# Side-chain replacements in a minibinder for a DUF6924 protein

The target was a DUF6924 domain-containing protein from Actinomycetes, and the sequence used may cover only one domain. Its site combined helices, a strand and loops, with acidic side chains set among hydrophobic ones.

Target sequence: MISLAGGSNIRGRQLVERLEPRNGPRTKKDTPMNMLPATEAMLVLRTDFSDQDAWEAVRAAIGEPDEDGFLEDYDHLVEFLDDASYRDVSLEQILALIPDGYRHPILVVVDKTTITSVEMPVVLVDLNELNEEYGRTFRALPGELPLIEVNLSIGNMDFFEFADSADDDGVFRGFSD

Starting 63-residue minibinder: MSWSSNIALVKDLLPGDSEDVELVVRDIDGRLYRVRATVTAEPGGPYVKARAAVEEIEESELQ

This is the structural model for those sequences.
């Protein structure tokens, strides 16, 4: 095997890789979280798993057809990620899990505050890397999502216009007046 | 193709006017959807409202 004289610097590219141990010590700690899926649809990430009925209510409020005819078949453009491996992940962790192929301008997070609040205020995360405030958040009522999503997706409005219009409690409930 | 990178900006709509927008979205399972939306500029606000129809399409329809 071997190293050559003087240049014992065969950086184990070839041989070491072939002999690298597999299944060495059993890793038991935590399985690393998967990256979020690459998609062009709006992802809704569940991070609280304490109340399944509340989750179903939030999911229904987000995914139901708009009776005013605003977004027919909207549920085809929303992807719910209901995977307990994302329980209690922080915003910092979420931002680290955004794959290069996620191309939607926002991510929606359903967290403990959403689940425990009557109004079900979801978190919206700014994922437009051109924004100075990438990773900024605000909350919105589920019924406001179609308005927010369409205006961001077609580039008519920017994330800050909604975030700055949220009420004093940080929840966007629509434009007044 | 993504929602945010391929949607034409809606500019210069007068209040009450509409524009048709079409785009293709790939979902988490790799399925393709054609979105046909009519966006309408709302009086008194900076935003549009949209009415959209979504249909699943095949990769061959992107030619």
């Amino acid at each position: 095997m071997i190293s050559l004289a003087g240049g014992s610097n065969i950086r184990g590219r070839q041989l070491v890789e072939r002999l690298e141990p597999r299944n060495g010590p059993r890793t038991k700690k935590d399985t690393p979280m998967n990256m979020l899926p690459a998609t062009e649809a709006m992802l809704v990430l569940r991070t609280d798993f304490s109340d399944q009925d509340a989750w179903e209510a939030v999911r229904a409020a987000i995914g139901e057809p708009d009776e005013d005819g605003f977004l027919e078949d909207y549920d085809h453009l929303v992807e719910f990620l209901d995977d307990a491996s994302y329980r209690d992940v922080s915003l910092e962790q979420i931002l680290a899990l955004i794959p290069d192929g996620y191309r939607h301008p926002i991510l929606v997070v359903v967290d403990k505050t959403t689940i425990t609040s009557v109004e079900m205020p979801v978190v919206l995360v700014d994922l437009n890397e051109l924004n100075e405030e990438y990773g900024r958040t605000f909350r919105a009522l589920p019924g406001e999502l179609p308005l927010i999503e369409v205006n961001l997706s077609i580039g008519n409005m920017d994330f800050f216009e909604f975030a700055d219009s949220a009420d004093d409690d940080g929840v966007f409930r629509g434009f007044s007046d | 193709m993504s929602w945010s990178s391929n949607i034409a900006l809606v500019k210069d709509l007068l209040p009450g006017d509409s524009e048709d927008v079409e785009l293709v979205v790939r979902d988490i399972d790799g399925r393709l959807y054609r979105v046909r939306a009519t966006v309408t500029a709302e009086p008194g606000g900076p935003y549009v409202k949209a009415r959209a129809a979504v249909e699943e399409i095949e990769e061959s329809e992107l030619q």

All structures and effects on binding described here were predicted by computation, and none was measured. Each step made one or more replacements in the current lead, the best binder so far, and was compared with it.

## The binder's N-terminus, helix and strands

Step 1 made S2→N in the binder's opening loop and was predicted to be harmless, with no real gain. Serine had grazed target E40 and R103, whereas asparagine grazed target M1. The pose shifted and added contacts, including a salt bridge from binder D29 to target R13, but the starting design remained the current lead.

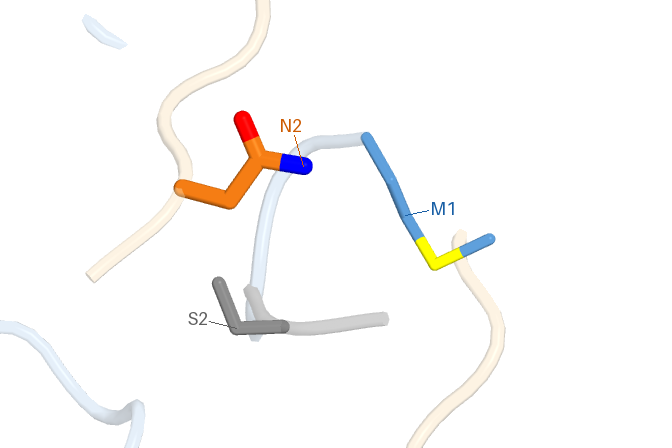
S2→N near target M1, with the old binder laid onto the new pose, the old side chain gray, the new one orange and the target blue. Each close-up shows one of several predicted models, with close polar atoms joined by dashes; the text follows the consensus of the predictions, so the two can differ.

Step 2 paired I7→R with A50→D and was predicted to be very harmful. The helix residue I7 had rested against target I154, and A50, in the third strand, against target V150. The variant could not be placed reliably. Charges probably suited these hydrophobic partners poorly, though the two effects were not separated.

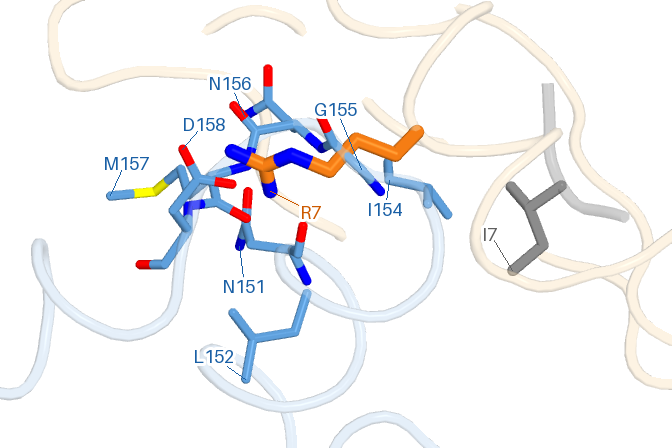
I7→R laid onto the earlier pose, near target I154, G155, N156 and M157.

In step 3, V35→F with A50→F was also predicted to be very harmful. V35, in the binder's second strand, had met target L77, while A50 had met target V150. No dependable pose emerged, perhaps because one or both rings needed more room than the interface offered.

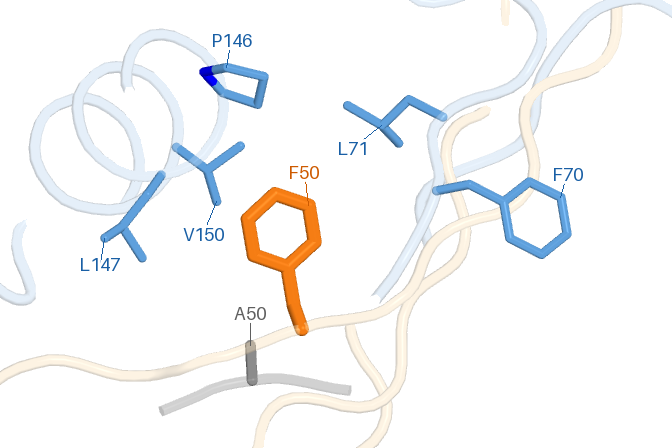
A50→F among target F70, L71, L147 and V150.

Step 4, L23→M in the first strand, was predicted to be helpful and gave the new current lead. Leucine had made no consistent target contact. Methionine brushed target S153, and the backbone of binder I28 gained a hydrogen bond to target E79. The flexible side chain may have let the binder settle differently, but so faint a contact explained little.

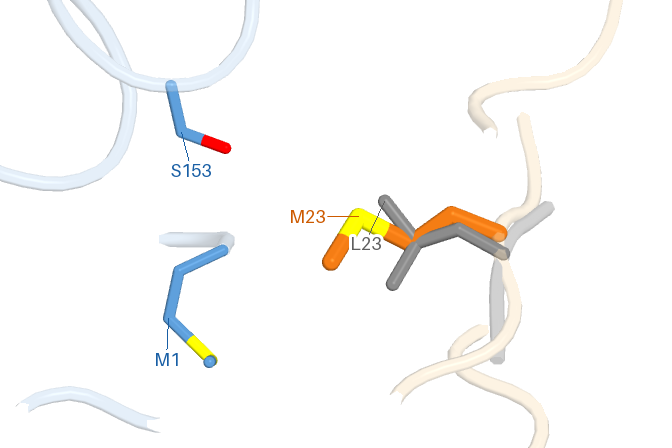
L23→M beside target M1 and S153.

## The binder's loops and third strand

Step 5 combined Y47→L and A50→L, a pair predicted to be strongly harmful. The binder's Y47 ring had lain against target L147 and F175, and the variant had no trustworthy pose. Lost aromatic packing, crowding near target V150, or both could have been responsible.

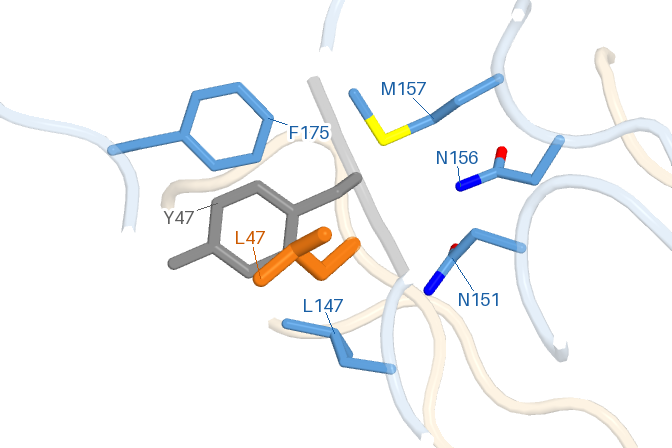
Y47→L near target L147, M157 and F175.

Step 6 introduced I28→F, A50→I and V54→R, together predicted to be very harmful. Binder I28 had fitted against target P37 and E79, A50 against target V150, and V54 against target L71 and L77. The new binding geometry was uncertain. All three side chains grew and one gained a charge, so a poor fit was plausible at any of them.

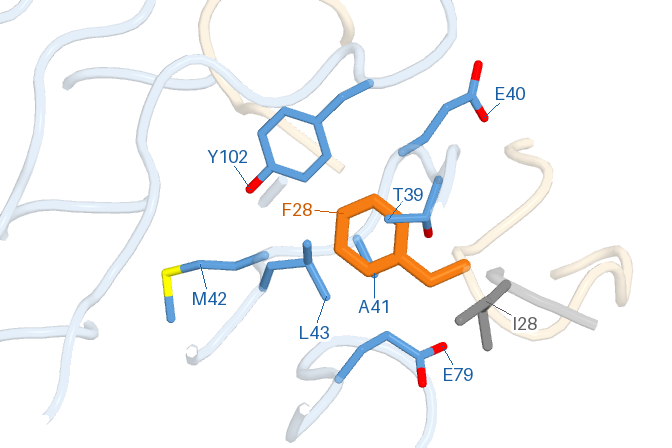
I28→F laid onto the earlier pose, near target T39, E40, A41 and E79.

P46→S, alone in step 7, was predicted to be harmful. Serine kept the loop's backbone hydrogen bond to target N156 but lost proline's packing against target M157. A new backbone bond between binder A52 and target E72 apparently did not compensate. Proline probably offered both a nonpolar surface and a stiffer loop.

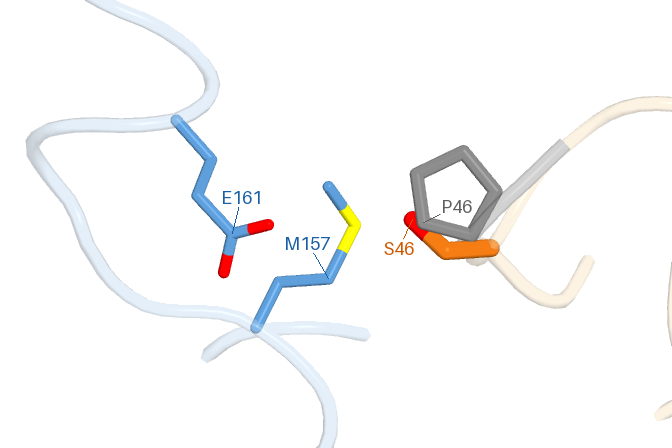
P46→S beside target M157 and E161.

## Around target E79 and N156

Step 8 made D27→R and A41→R, which were predicted to be helpful and entered the current lead. At the end of the binder's first strand, D27 had held a negative charge near target E79. Arginine replaced that likely repulsion with a salt bridge, lay against target H76, and hydrogen-bonded to the backbone of target D75, H76 and V78. In the second strand, R41 hydrogen-bonded to target N156, where alanine had lacked a steady partner. Either replacement could have contributed.

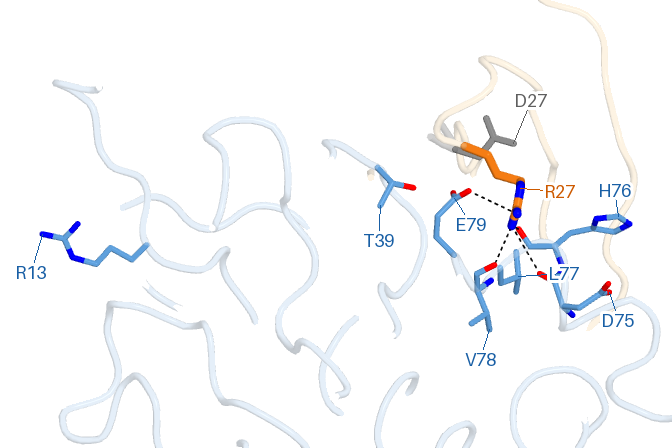
D27→R with target D75, H76, V78 and E79.

For step 9, R27→D with I28→L, the predicted effect was very harmful. Aspartate gave up arginine's network and again faced the like charge of target E79. Leucine retained isoleucine's contacts and added packing with target T39, although binder R26 lost its backbone pairing with target E40. The charge reversal seemed the likelier cause, but leucine may have added to the cost.

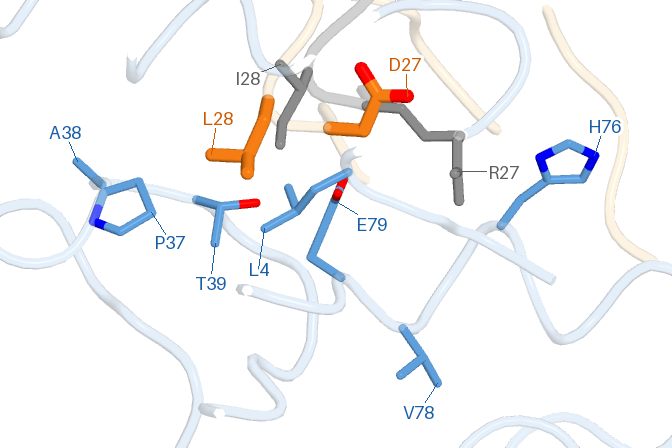
R27→D and I28→L near target P37, T39, H76 and E79.

Step 10 brought I7→P, K11→R and D17→E, a set predicted to be helpful and carried into the current lead. In the binder's helix, I7 had by then only skimmed target I154, whereas proline sat against target G155. K11 had hydrogen-bonded to the backbone of target N156; arginine bonded to that of G155 and leaned on N156. Neither residue at binder position 17 made a lasting target contact. Binder W3, V10 and V21 gained packing with target S153, N156 and I154, respectively, suggesting a closer fit along this stretch.

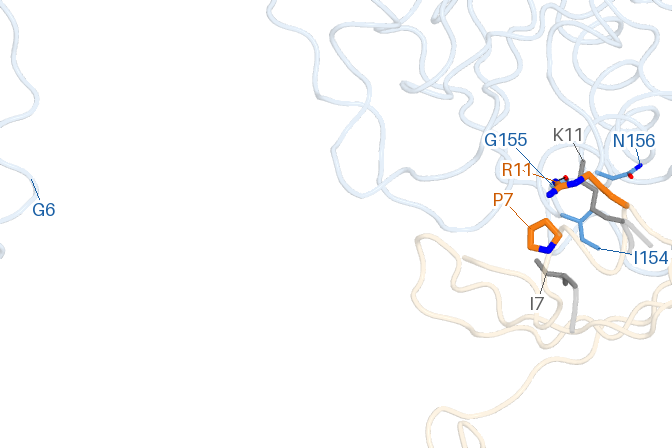
K11→R and I7→P beside target I154, G155 and N156.

## Around target E40 and the hydrophobic patches

Step 11 joined R26→L to Y47→F and was predicted to be highly harmful. Leucine still touched target E40 but lacked the backbone hydrogen bonds R26 had made to it. Phenylalanine kept the ring contacts with target L147 and F175. The pose shifted, which suggested a displaced first strand, although a role for the tyrosine hydroxyl could not be excluded.

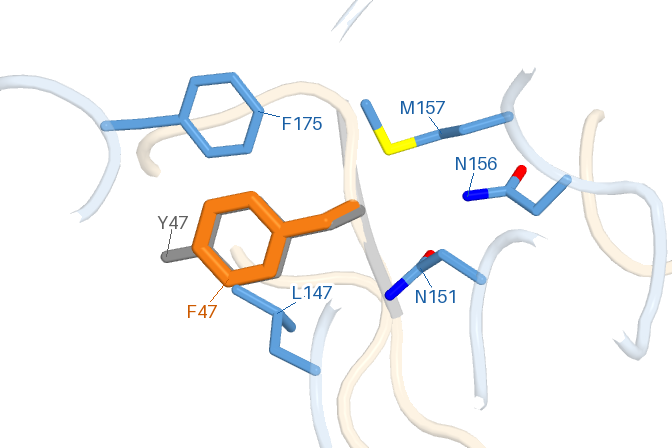
Y47→F among target L147, N151, M157 and F175.

M1→P and R27→D, in step 12, were predicted to be harmful. Binder M1 had rested on target E40 and H104, while proline only grazed target R103 and S153. Aspartate again lost the salt bridge to target E79, and binder I28 lost its backbone bond to that residue. Both replacements offered plausible explanations.

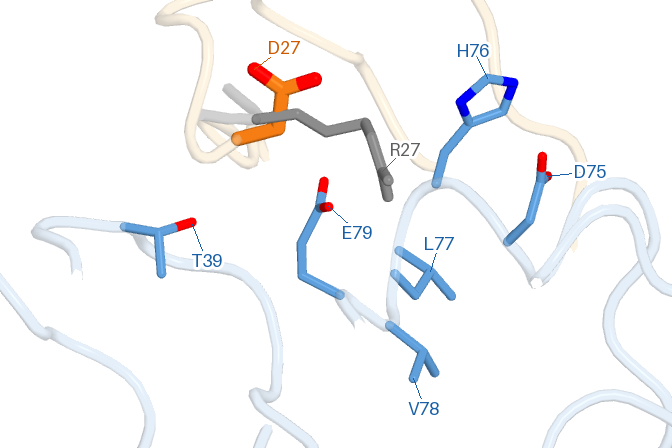
R27→D near target D75, H76, V78 and E79.

Step 13 tried M1→P, M23→F and E42→P, and this too was predicted to be harmful. Proline at the binder's N-terminus again gave up packing with target E40 and H104, and binder W3 lost its hydrogen bond to target S153. Binder positions 23 and 42 had no stable target contact before or after, so any effect there was presumably indirect.

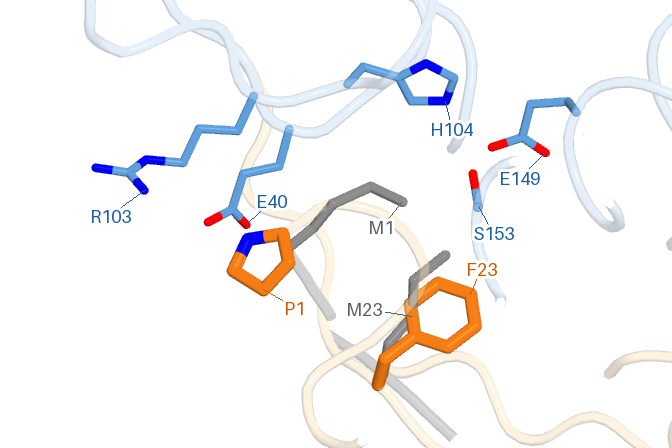
M1→P and M23→F with target E40, R103, H104 and S153.

In step 14, the combination of V24→Y, V35→E and A52→W was predicted to be very harmful. Binder position 24 traded a faint contact with target E40 for packing against target S153. Glutamate put a charge against hydrophobic target L77. Tryptophan reached target L71, L77 and V150 but lost alanine's backbone pairing with target F70. The pose moved, and the added packing apparently could not offset the disruption.

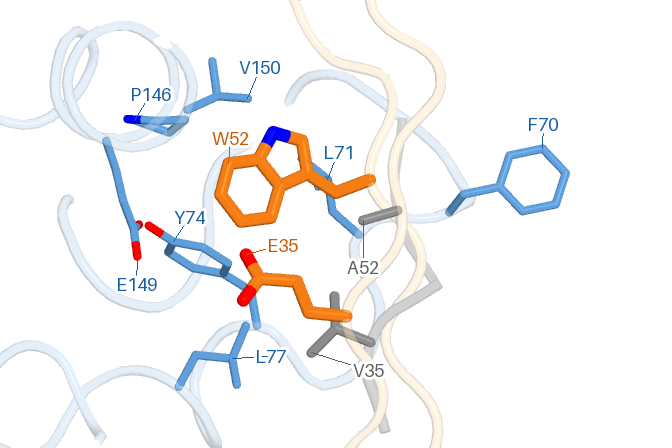
A52→W and V35→E among target F70, L71, L77 and V150.

## Polar contacts of the binder's helix and strands

Step 15 made P7→W, R11→K and R27→D, with a strongly harmful predicted effect. Tryptophan lost proline's contact with target G155 and only brushed target I154. Lysine preserved the contacts of binder R11, while aspartate again faced target E79. The contacts therefore pointed toward binder positions 7 and 27, without separating them.

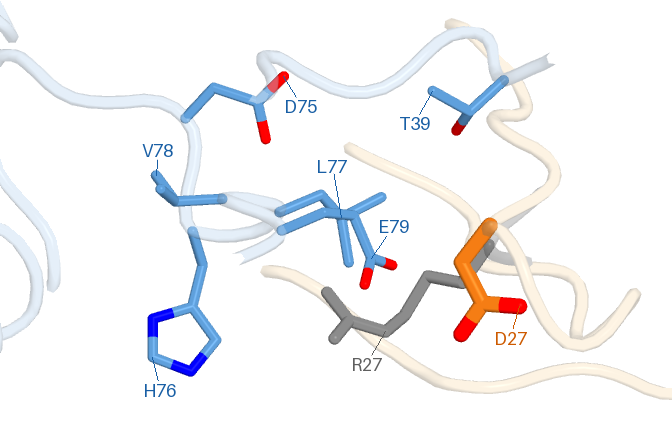
R27→D beside target H76, L77, V78 and E79.

Step 16, R41→Q, was predicted to be harmful. The shorter, neutral glutamine did not maintain the hydrogen bond to target N156, and binder V21 lost contact with target I154. This single replacement supported a contribution from R41 itself, probably through its reach.

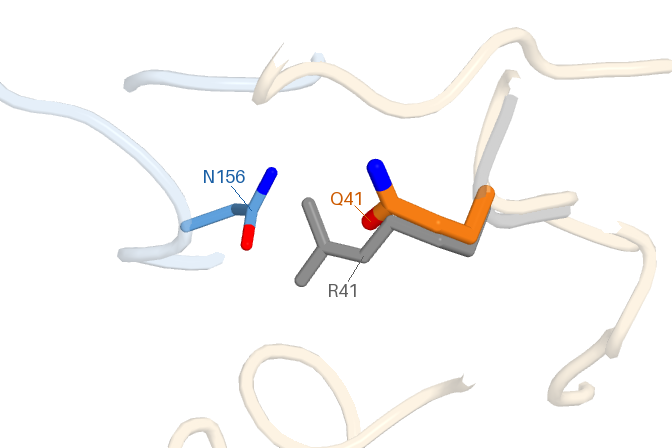
R41→Q near target N156.

## The whole interface

The best design was the current lead from step 10, carrying I7→P, K11→R, D17→E, L23→M, D27→R and A41→R. It was predicted to bind far better than the start, and its interface was modelled with confidence.

Final sequence: MSWSSNPALVRDLLPGESEDVEMVVRRIDGRLYRVRATVTREPGGPYVKARAAVEEIEESELQ

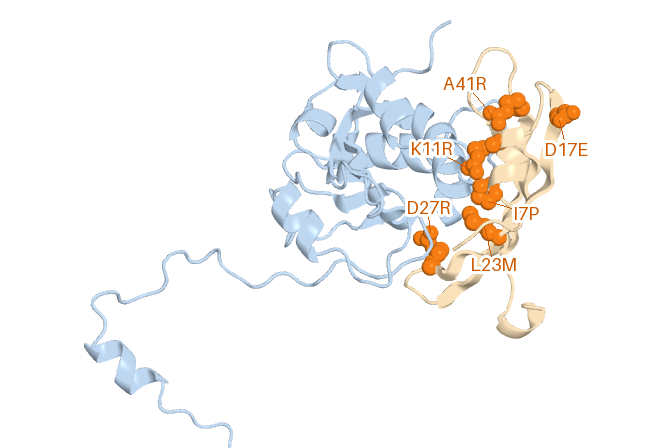
The final complex, with the target pale blue, the binder pale orange and side chains that differ from the start as orange spheres.

The predictions favored long, positive hydrogen-bond donors at two binder positions: R27, facing target E79 and the nearby backbone, and R41, reaching target N156. They also favored binder P46 against target M157, and methionine over leucine at position 23. Binder P7 and R11, along target G155 and N156, were supported only as part of a group.

The favored binder also kept M1 against target H104, I28 against target P37, valines 35 and 54 against target L77, Y47 against target L147 and F175, and a small A50 against target V150. Backbone bonds joined binder R26 to target E40 and binder A52 to target F70. These positions were varied only in combinations, so their individual needs remained inferences. On that evidence, the predictions favored avoiding an acid opposite target E79, charges against the hydrophobic patches, larger residues at binder position 50, and replacements that disturbed the backbone pairing.